The target is an Ada DNA repair metal-binding domain-containing protein, or possibly one domain of it.

Target sequence: MTPARTYTLLSAAGSYSSTTPGTLGGHRRSRIYGRLDCPSALRAIARGGYVQHRVFFADESTAVEAGYRPCGVCMREAYAAWKRAAR

Starting binder sequence: SREEMYLIIDTLEDIAPAIKSPRMRRKILAMIREFRRMVRAGGPGALAMMLMKVAAFAEEREEEMEKS

Co-folded model of the target and the binder:
Amino acid sequence: MTPARTYTLLSAAGSYSSTTPGTLGGHRRSRIYGRLDCPSALRAIARGGYVQHRVFFADESTAVEAGYRPCGVCMREAYAAWKRAAR
Amino acid sequence: SREEMYLIIDTLEDIAPAIKSPRMRRKILAMIREFRRMVRAGGPGALAMMLMKVAAFAEEREEEMEKS
């Protein structure tokens, strides 16, 4: 039996360890969250220097409470709703 | 740097459970195994090769999303 992998997730209260993987990813500097496999995020990793700022969230409400906004590319509906609420 | 290579592997391992597509899941898991071998071997250009493969993966994922 392999030891359970732990994941570092982020919340409004800070980082914590979890045995459940995150469902969304984010970028600490831009404060944008999105799908873990978003092509834009993956391309940023490929350019180098991005992965050091990558963070992970348990769910969307956690990301929103931490002050992140949805990605306009991979979460278009959530982004549109976010923009309407910000007016 | 060697530190960035480890971070890329950790990030891919954190992403892999969320990938629903069986094809893309197989690709990312294979990439992780290959990257671990490359870091262990320690050859020159390992980081550059890893970044190129992540770029190729990103292109394949985008193409898959655009077809849906």
């Amino acid at each position: 039996m392999t030891p359970a992998r732990t994941y570092t997730l982020l919340s409004a209260a800070g980082s914590y360890s979890s045995t459940t993987p995150g469902t969304l990813g984010g970028h600490r500097r831009s404060r944008i969250y999105g799908r873990l496999d978003c092509p834009s995020a993956l391309r940023a990793i490929a350019r180098g220097g991005y992965v050091q700022h990558r963070v992970f969230f348990a769910d969307e409400s956690t990301a929103v409470e931490a002050g992140y906004r949805p990605c306009g590319v991979c979460m278009r509906e959530a982004y549109a709703a976010w923009k309407r609420a910000a007016r | 740097s060697r530190e960035e290579m480890y971070l890329i592997i950790d990030t891919l391992e954190d992403i892999a459970p969320a990938i629903k597509s069986p094809r893309m899941r197989r690709k990312i898991l294979a990439m992780i195994r290959e990257f671990r071998r490359m870091v262990r071997a320690g050859g020159p250009g390992a980081l550059a090769m890893m970044l190129m493969k992540v770029a190729a993966f990103a292109e394949e994922r985008e193409e898959e999303m655009e077809k849906s």

Every structure and verdict on binding here is a prediction from a modeled interface, not a measurement.

The first mutant changes the binder from P to N at position 17, L to K at 51 and R to N at 61. The calculation disfavors it. N61, on the third helix, trades a salt bridge with target D37 for a backbone hydrogen bond and leaves target P39, while N17, on the first helix, only grazes target P21. K51 still meets target A46. No single swap can be blamed.

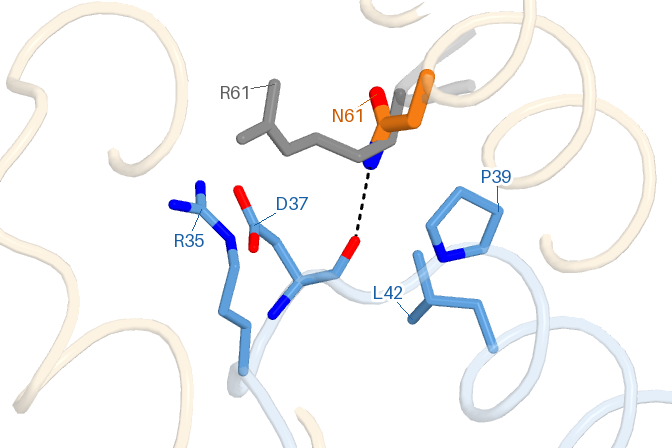
R to N at position 61 near target R35, D37 and P39, with the old side chain gray, the new one orange and target residues blue. Here and below, any dashes link polar atoms that lie close in one sampled model; the text follows the consensus of the predictions, so the two can differ.

D to E at position 10 leaves the calculation indifferent. Either acid merely brushes target R5, so the extra length appears to add little. The starting design remains the incumbent.

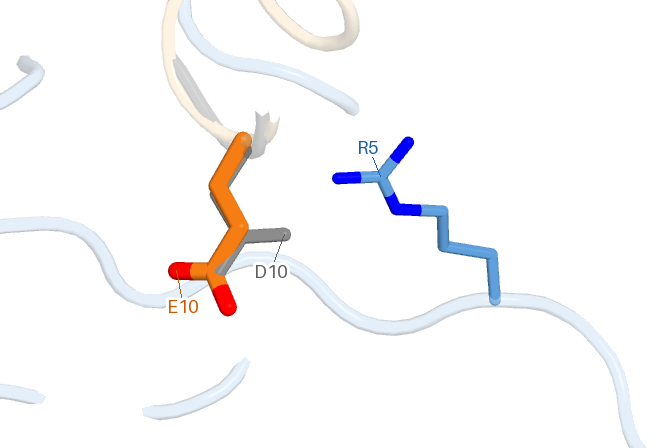
D to E at position 10, with target R5.

D to H at position 14 is favored and becomes the incumbent. The aspartate paired with target R5 and lay against Y7 and F56. Histidine gives up the salt bridge but keeps both aromatic neighbors, reaches target P21 and G22, and hydrogen-bonds to the G22 backbone. A polar ring probably fills this site better than a short acid.

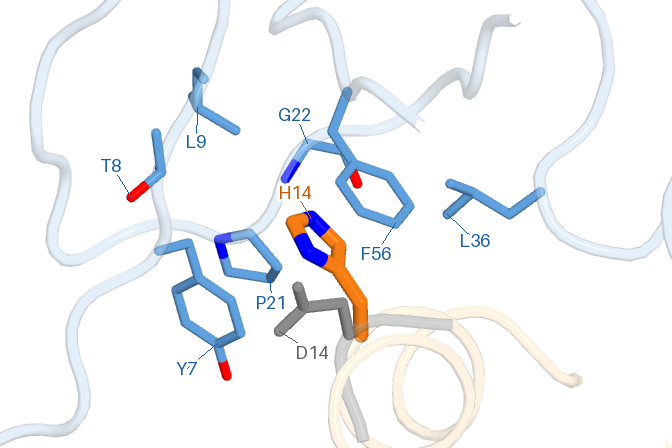
D to H at position 14 among target Y7, P21, G22 and F56.

Next come E to L at position 4, F to W at 57 and M to K at 65, which the calculation disfavors. L4 cannot keep the hydrogen bond to the backbone of target G49, and W57 finds only the same partner, target L42. K65 leaves target P39 and brings a positive charge near R35, a plausible source of repulsion.

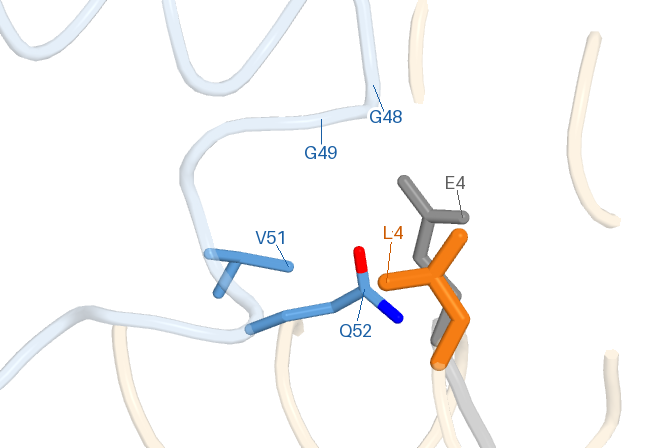
E to L at position 4 beside target G49 and V51.

E to N at position 4 with A to Y at 58 is strongly disfavored. The complex cannot be modeled reliably, so the new contacts are unknown. Binder A58 sits against target L42, where a tyrosine may not fit, though the swaps are not separated.

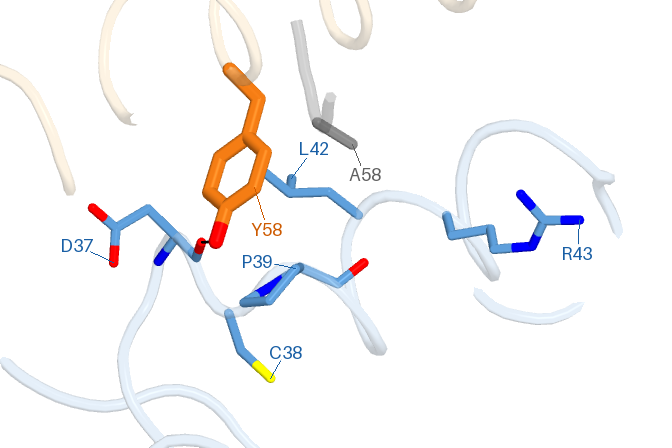
A to Y at position 58, with target P39, L42 and R43.

With L to R at position 51 and M to I at 65, the calculation favors the mutant, and both swaps carry forward. These third-helix positions keep their target partners, A46 and P39 respectively. Binder I8 gains target I45, while binder E4 loses its hydrogen bond. These modest shifts do not clearly explain the gain.

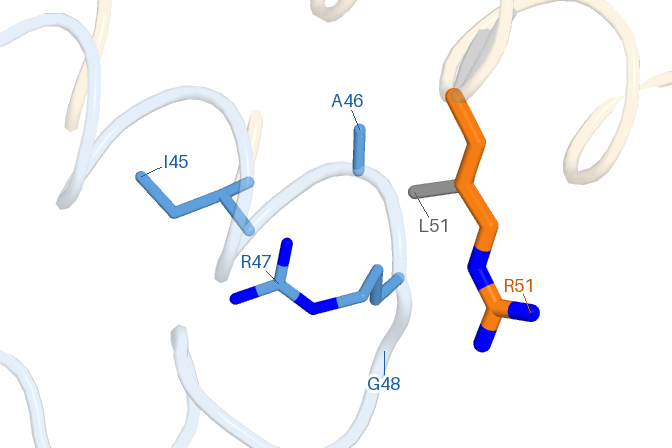
L to R at position 51 near target I45 and A46.

T to S at position 11, H to D at 14 and R to L at 51 are together heavily disfavored. S11 loses threonine's firm contact with target V51. D14 regains target R5 but surrenders P21 and G22, and binder I8 slips off target I45. Thinner packing along the first helix may be the cost.

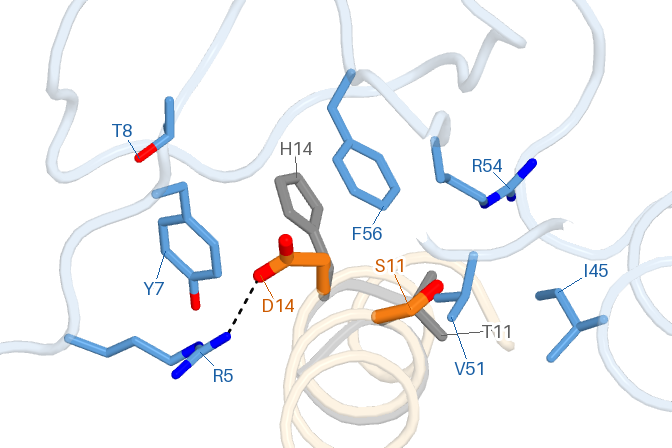
H to D at position 14 and T to S at 11, with target R5, G22, V51 and F56.

The calculation also weighs L to D at position 7, and disfavors it. Leucine, on the first helix, covers target V51 and Q52, whereas aspartate retains only V51. A charge is probably a poor substitute for a hydrocarbon against that valine.

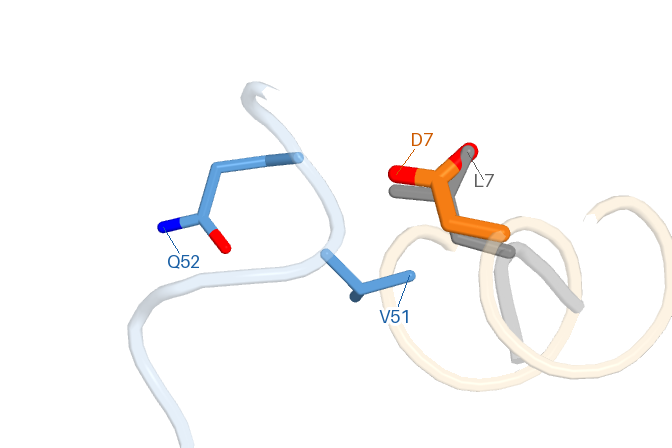
L to D at position 7 against target V51 and Q52.

H to D at position 14, on its own, is disfavored. The contacts with target P21 and G22 vanish again. As D14 pairs with target R5, binder D10 loses its own salt bridge to that arginine, suggesting that the acids compete.

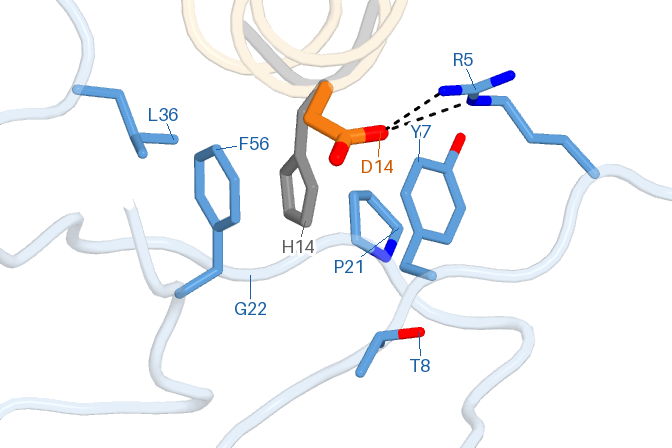
H to D at position 14, with target R5, Y7, P21 and G22.

A mutant combining L to M at position 7, R to L at 61 and E to L at 62 is strongly disfavored. M7 keeps leucine's partners. L61 and L62 still touch target D37 and P39 respectively, but cannot form the salt bridges to D37 and R43. Losing that charge pairing is the likeliest explanation.

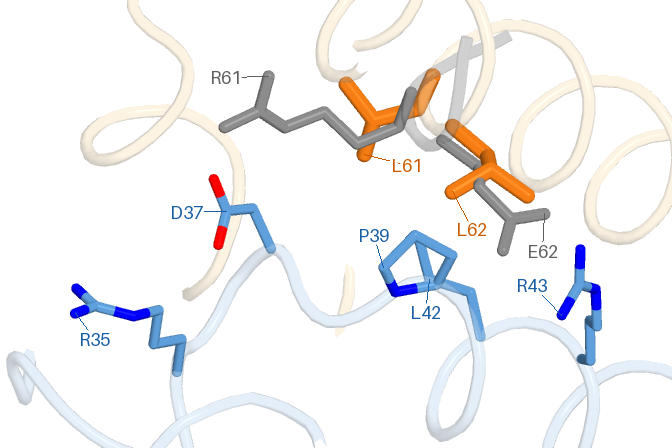
R to L at position 61 and E to L at 62, by target D37, P39 and R43.

I to F at position 8, H to Y at 14 and E to I at 62 are disfavored by a wide margin. Y14 preserves histidine's contacts and adds target L36, but F8 loses target V51. I62 forfeits the salt bridge to target R43, although binder E59 picks one up. The contacts do not single out a culprit.

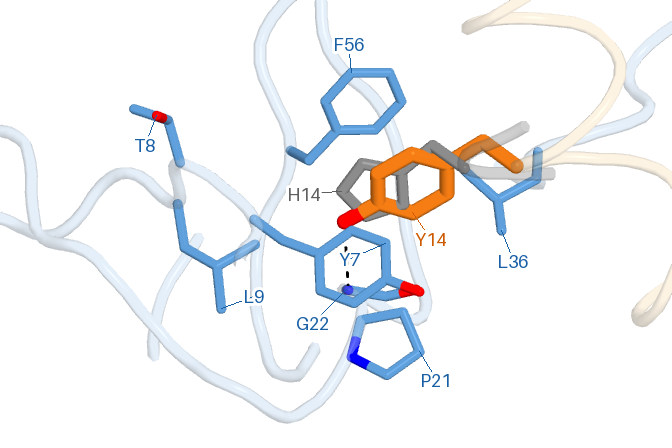
H to Y at position 14 among target Y7, G22, L36 and F56.

For I to M at position 19, in a binder loop, with E to D at 59, the verdict is unfavorable. Both gain partners: M19 reaches target D37, and D59 pairs with target R43. However, binder L7 shifts from target V51 and Q52 toward Y50 and R54, and binder I8 loses target I45, which may outweigh those gains.

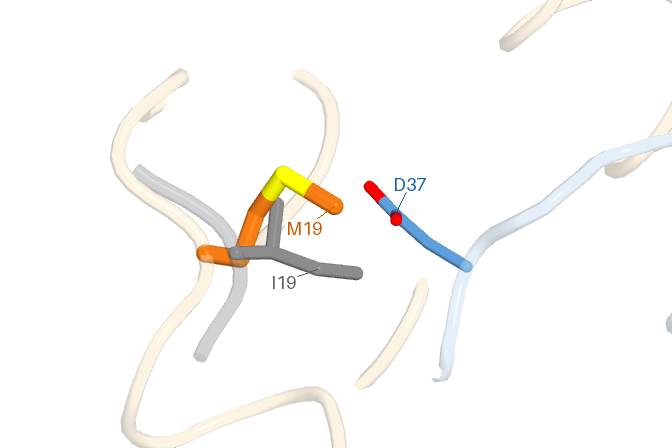
I to M at position 19, with target D37.

D to Q at position 10, I to T at 15 and E to D at 59 are favored, giving a new incumbent. Q10 abandons target R5, while the smaller, more polar T15 keeps target L36 and D37. D59 again bridges to target R43, and binder A18 and A58 gain target L36 and P39 respectively. D59 also appears in the preceding, disfavored mutant, so its bridge alone guarantees nothing.

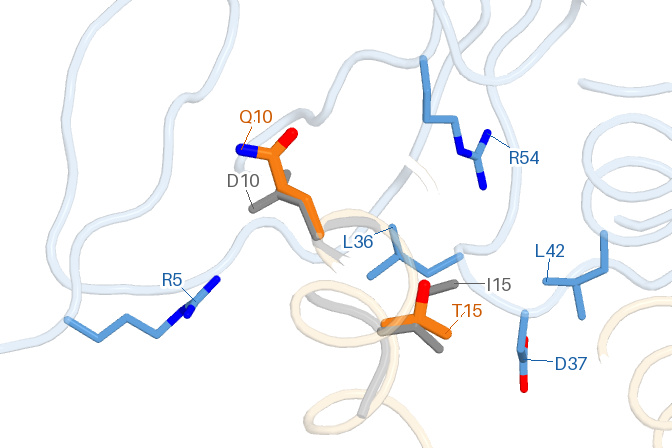
I to T at position 15 and D to Q at 10, with target R5, L36 and D37.

On this incumbent, H to D at position 14 makes no appreciable difference to the calculation. Aspartate pairs with target R5 and keeps F56, but loses Y7, P21 and G22. With binder D10 gone, it may have R5 to itself, offsetting those losses. Histidine stays.

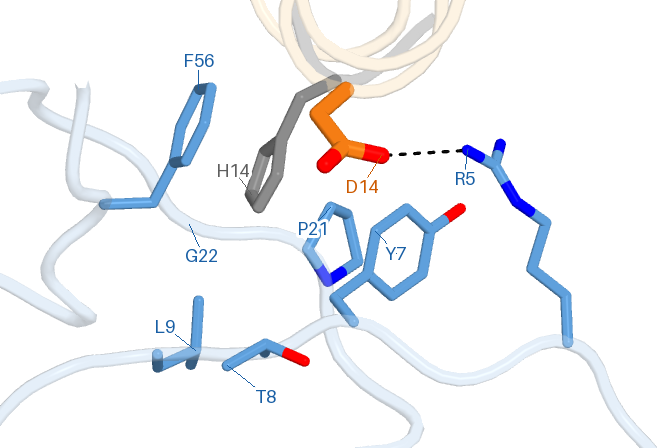
H to D at position 14 near target R5, Y7 and F56.

When H to D at position 14 is joined by R to L at 61, the calculation disfavors the pair. L61 loses the salt bridge to target D37 and the contact with P39. Since D14 alone is neutral here, removing the arginine is the probable cause, even though it lies near the like-charged target R35.

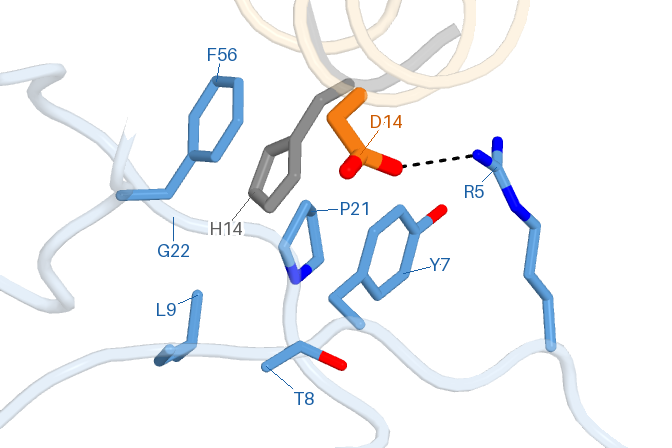
H to D at position 14, with target R5, P21, G22 and F56.

I to L at position 19, V to A at 54 and A to K at 55 leave the mutant strongly disfavored. L19 settles against target D37, but A54 touches target I45 in place of valine's L42 and A46. K55 puts a positive charge beside target R43. Reduced packing and repulsion could both contribute.

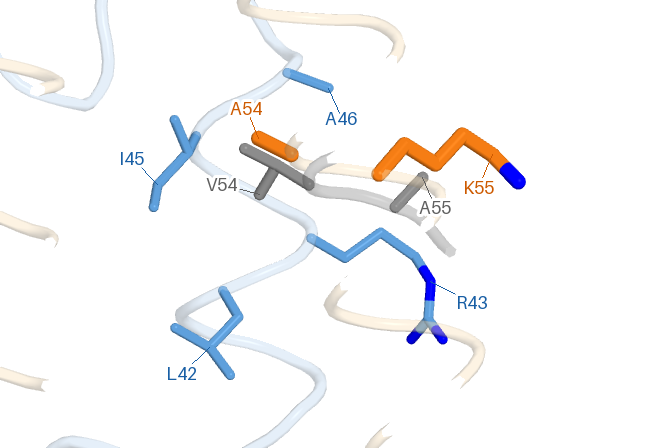
V to A at position 54 and A to K at 55, facing target L42, R43, I45 and A46.

Another mutant carries E to T at position 4, R to Q at 51 and A to M at 58. The calculation comes down heavily against it. T4 remains peripheral and Q51 keeps target A46. M58 adds target R43, yet binder T15 and A18 lose target L36, and binder P17 loses target P21. The bulkier methionine may pry the surfaces apart.

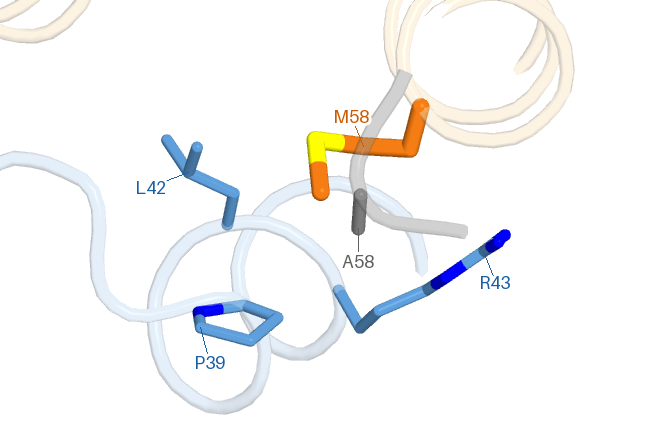
A to M at position 58 against target P39, L42 and R43.

I to M at position 19, A to E at 55 and E to D at 62 are disfavored. M19 meets target D37, E55 only skims target A46, and D62 keeps the salt bridge to target R43. Binder R36 now approaches the like-charged target R5, but the contacts otherwise offer little explanation.

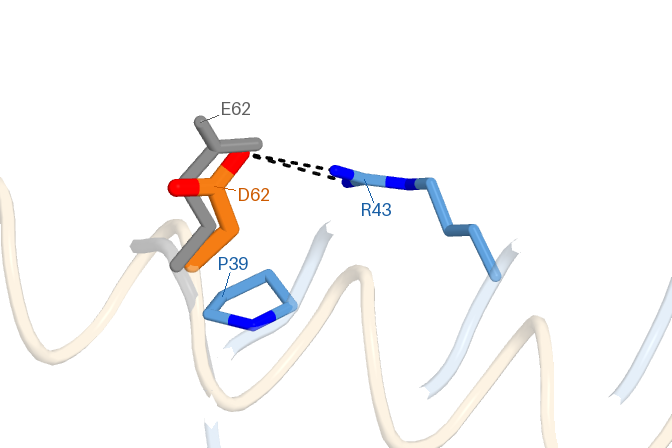
E to D at position 62 beside target P39 and R43.

T to S at position 11, P to N at 17 and M to I at 24 are favored and kept. S11 exchanges contact with target F56 for a hydrogen bond to R54. N17 moves from target P21 to hydrogen-bond with Y7, and binder A18 takes over at P21. I24, on the second helix, scarcely reaches target D37. The new hydrogen bonds may explain the gain; neither forms in the earlier, disfavored mutants carrying S11 or N17.

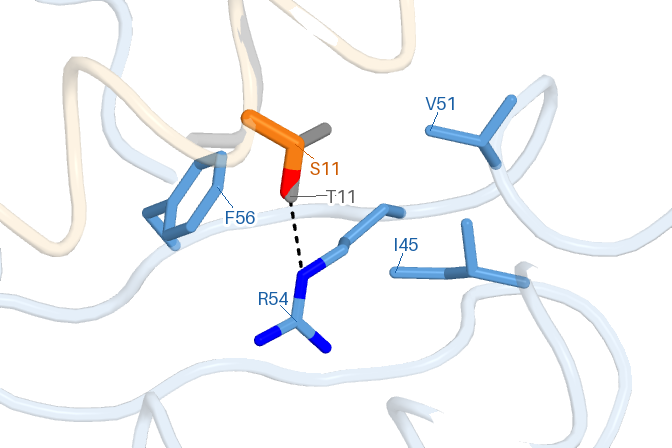
T to S at position 11 near target V51, R54 and F56.

This mutant is the best overall, strongly favored over the starting design and with a confidently predicted interface.

Final binder sequence: SREEMYLIIQSLEHTANAIKSPRIRRKILAMIREFRRMVRAGGPGALAMMRMKVAAFADEREEEIEKS

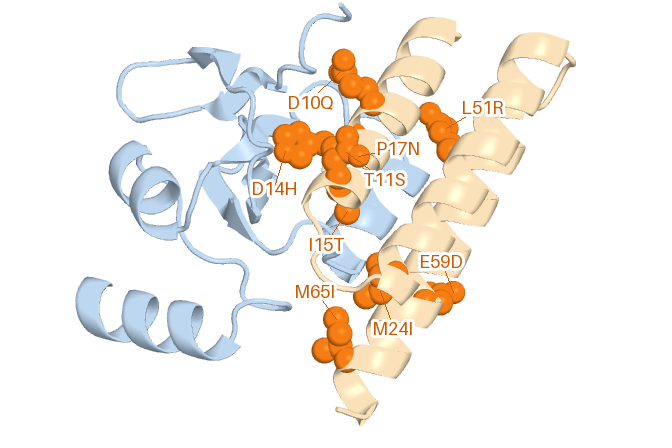
The final complex, target pale blue and binder pale orange, with side chains changed from the start as orange spheres.

The predictions favor a binder that engages this target through its first and third helices. On the first, they favor hydrophobic L7 and I8 against target V51 and I45, and a histidine at 14 among target Y7, P21, G22 and F56, although aspartate matches it in a design lacking D10. Small polar residues at binder positions 11, 15 and 17, facing target R54, L36 and Y7, are favored in combination, without individual proof.

On the third helix, the favored designs cover target P39, L42, I45 and A46 with binder V54, F57, a small A58 and I65, with R51 also resting on A46. Around that patch, binder R61 pairs with target D37, and acids at 59 and 62 pair with target R43. The predictions argue against an aspartate at binder position 7 and, from combined swaps only, against bulk at 58, a smaller residue at 54, lysine at 55 or 65 near the target's arginines, and uncharged replacements at 61 or 62.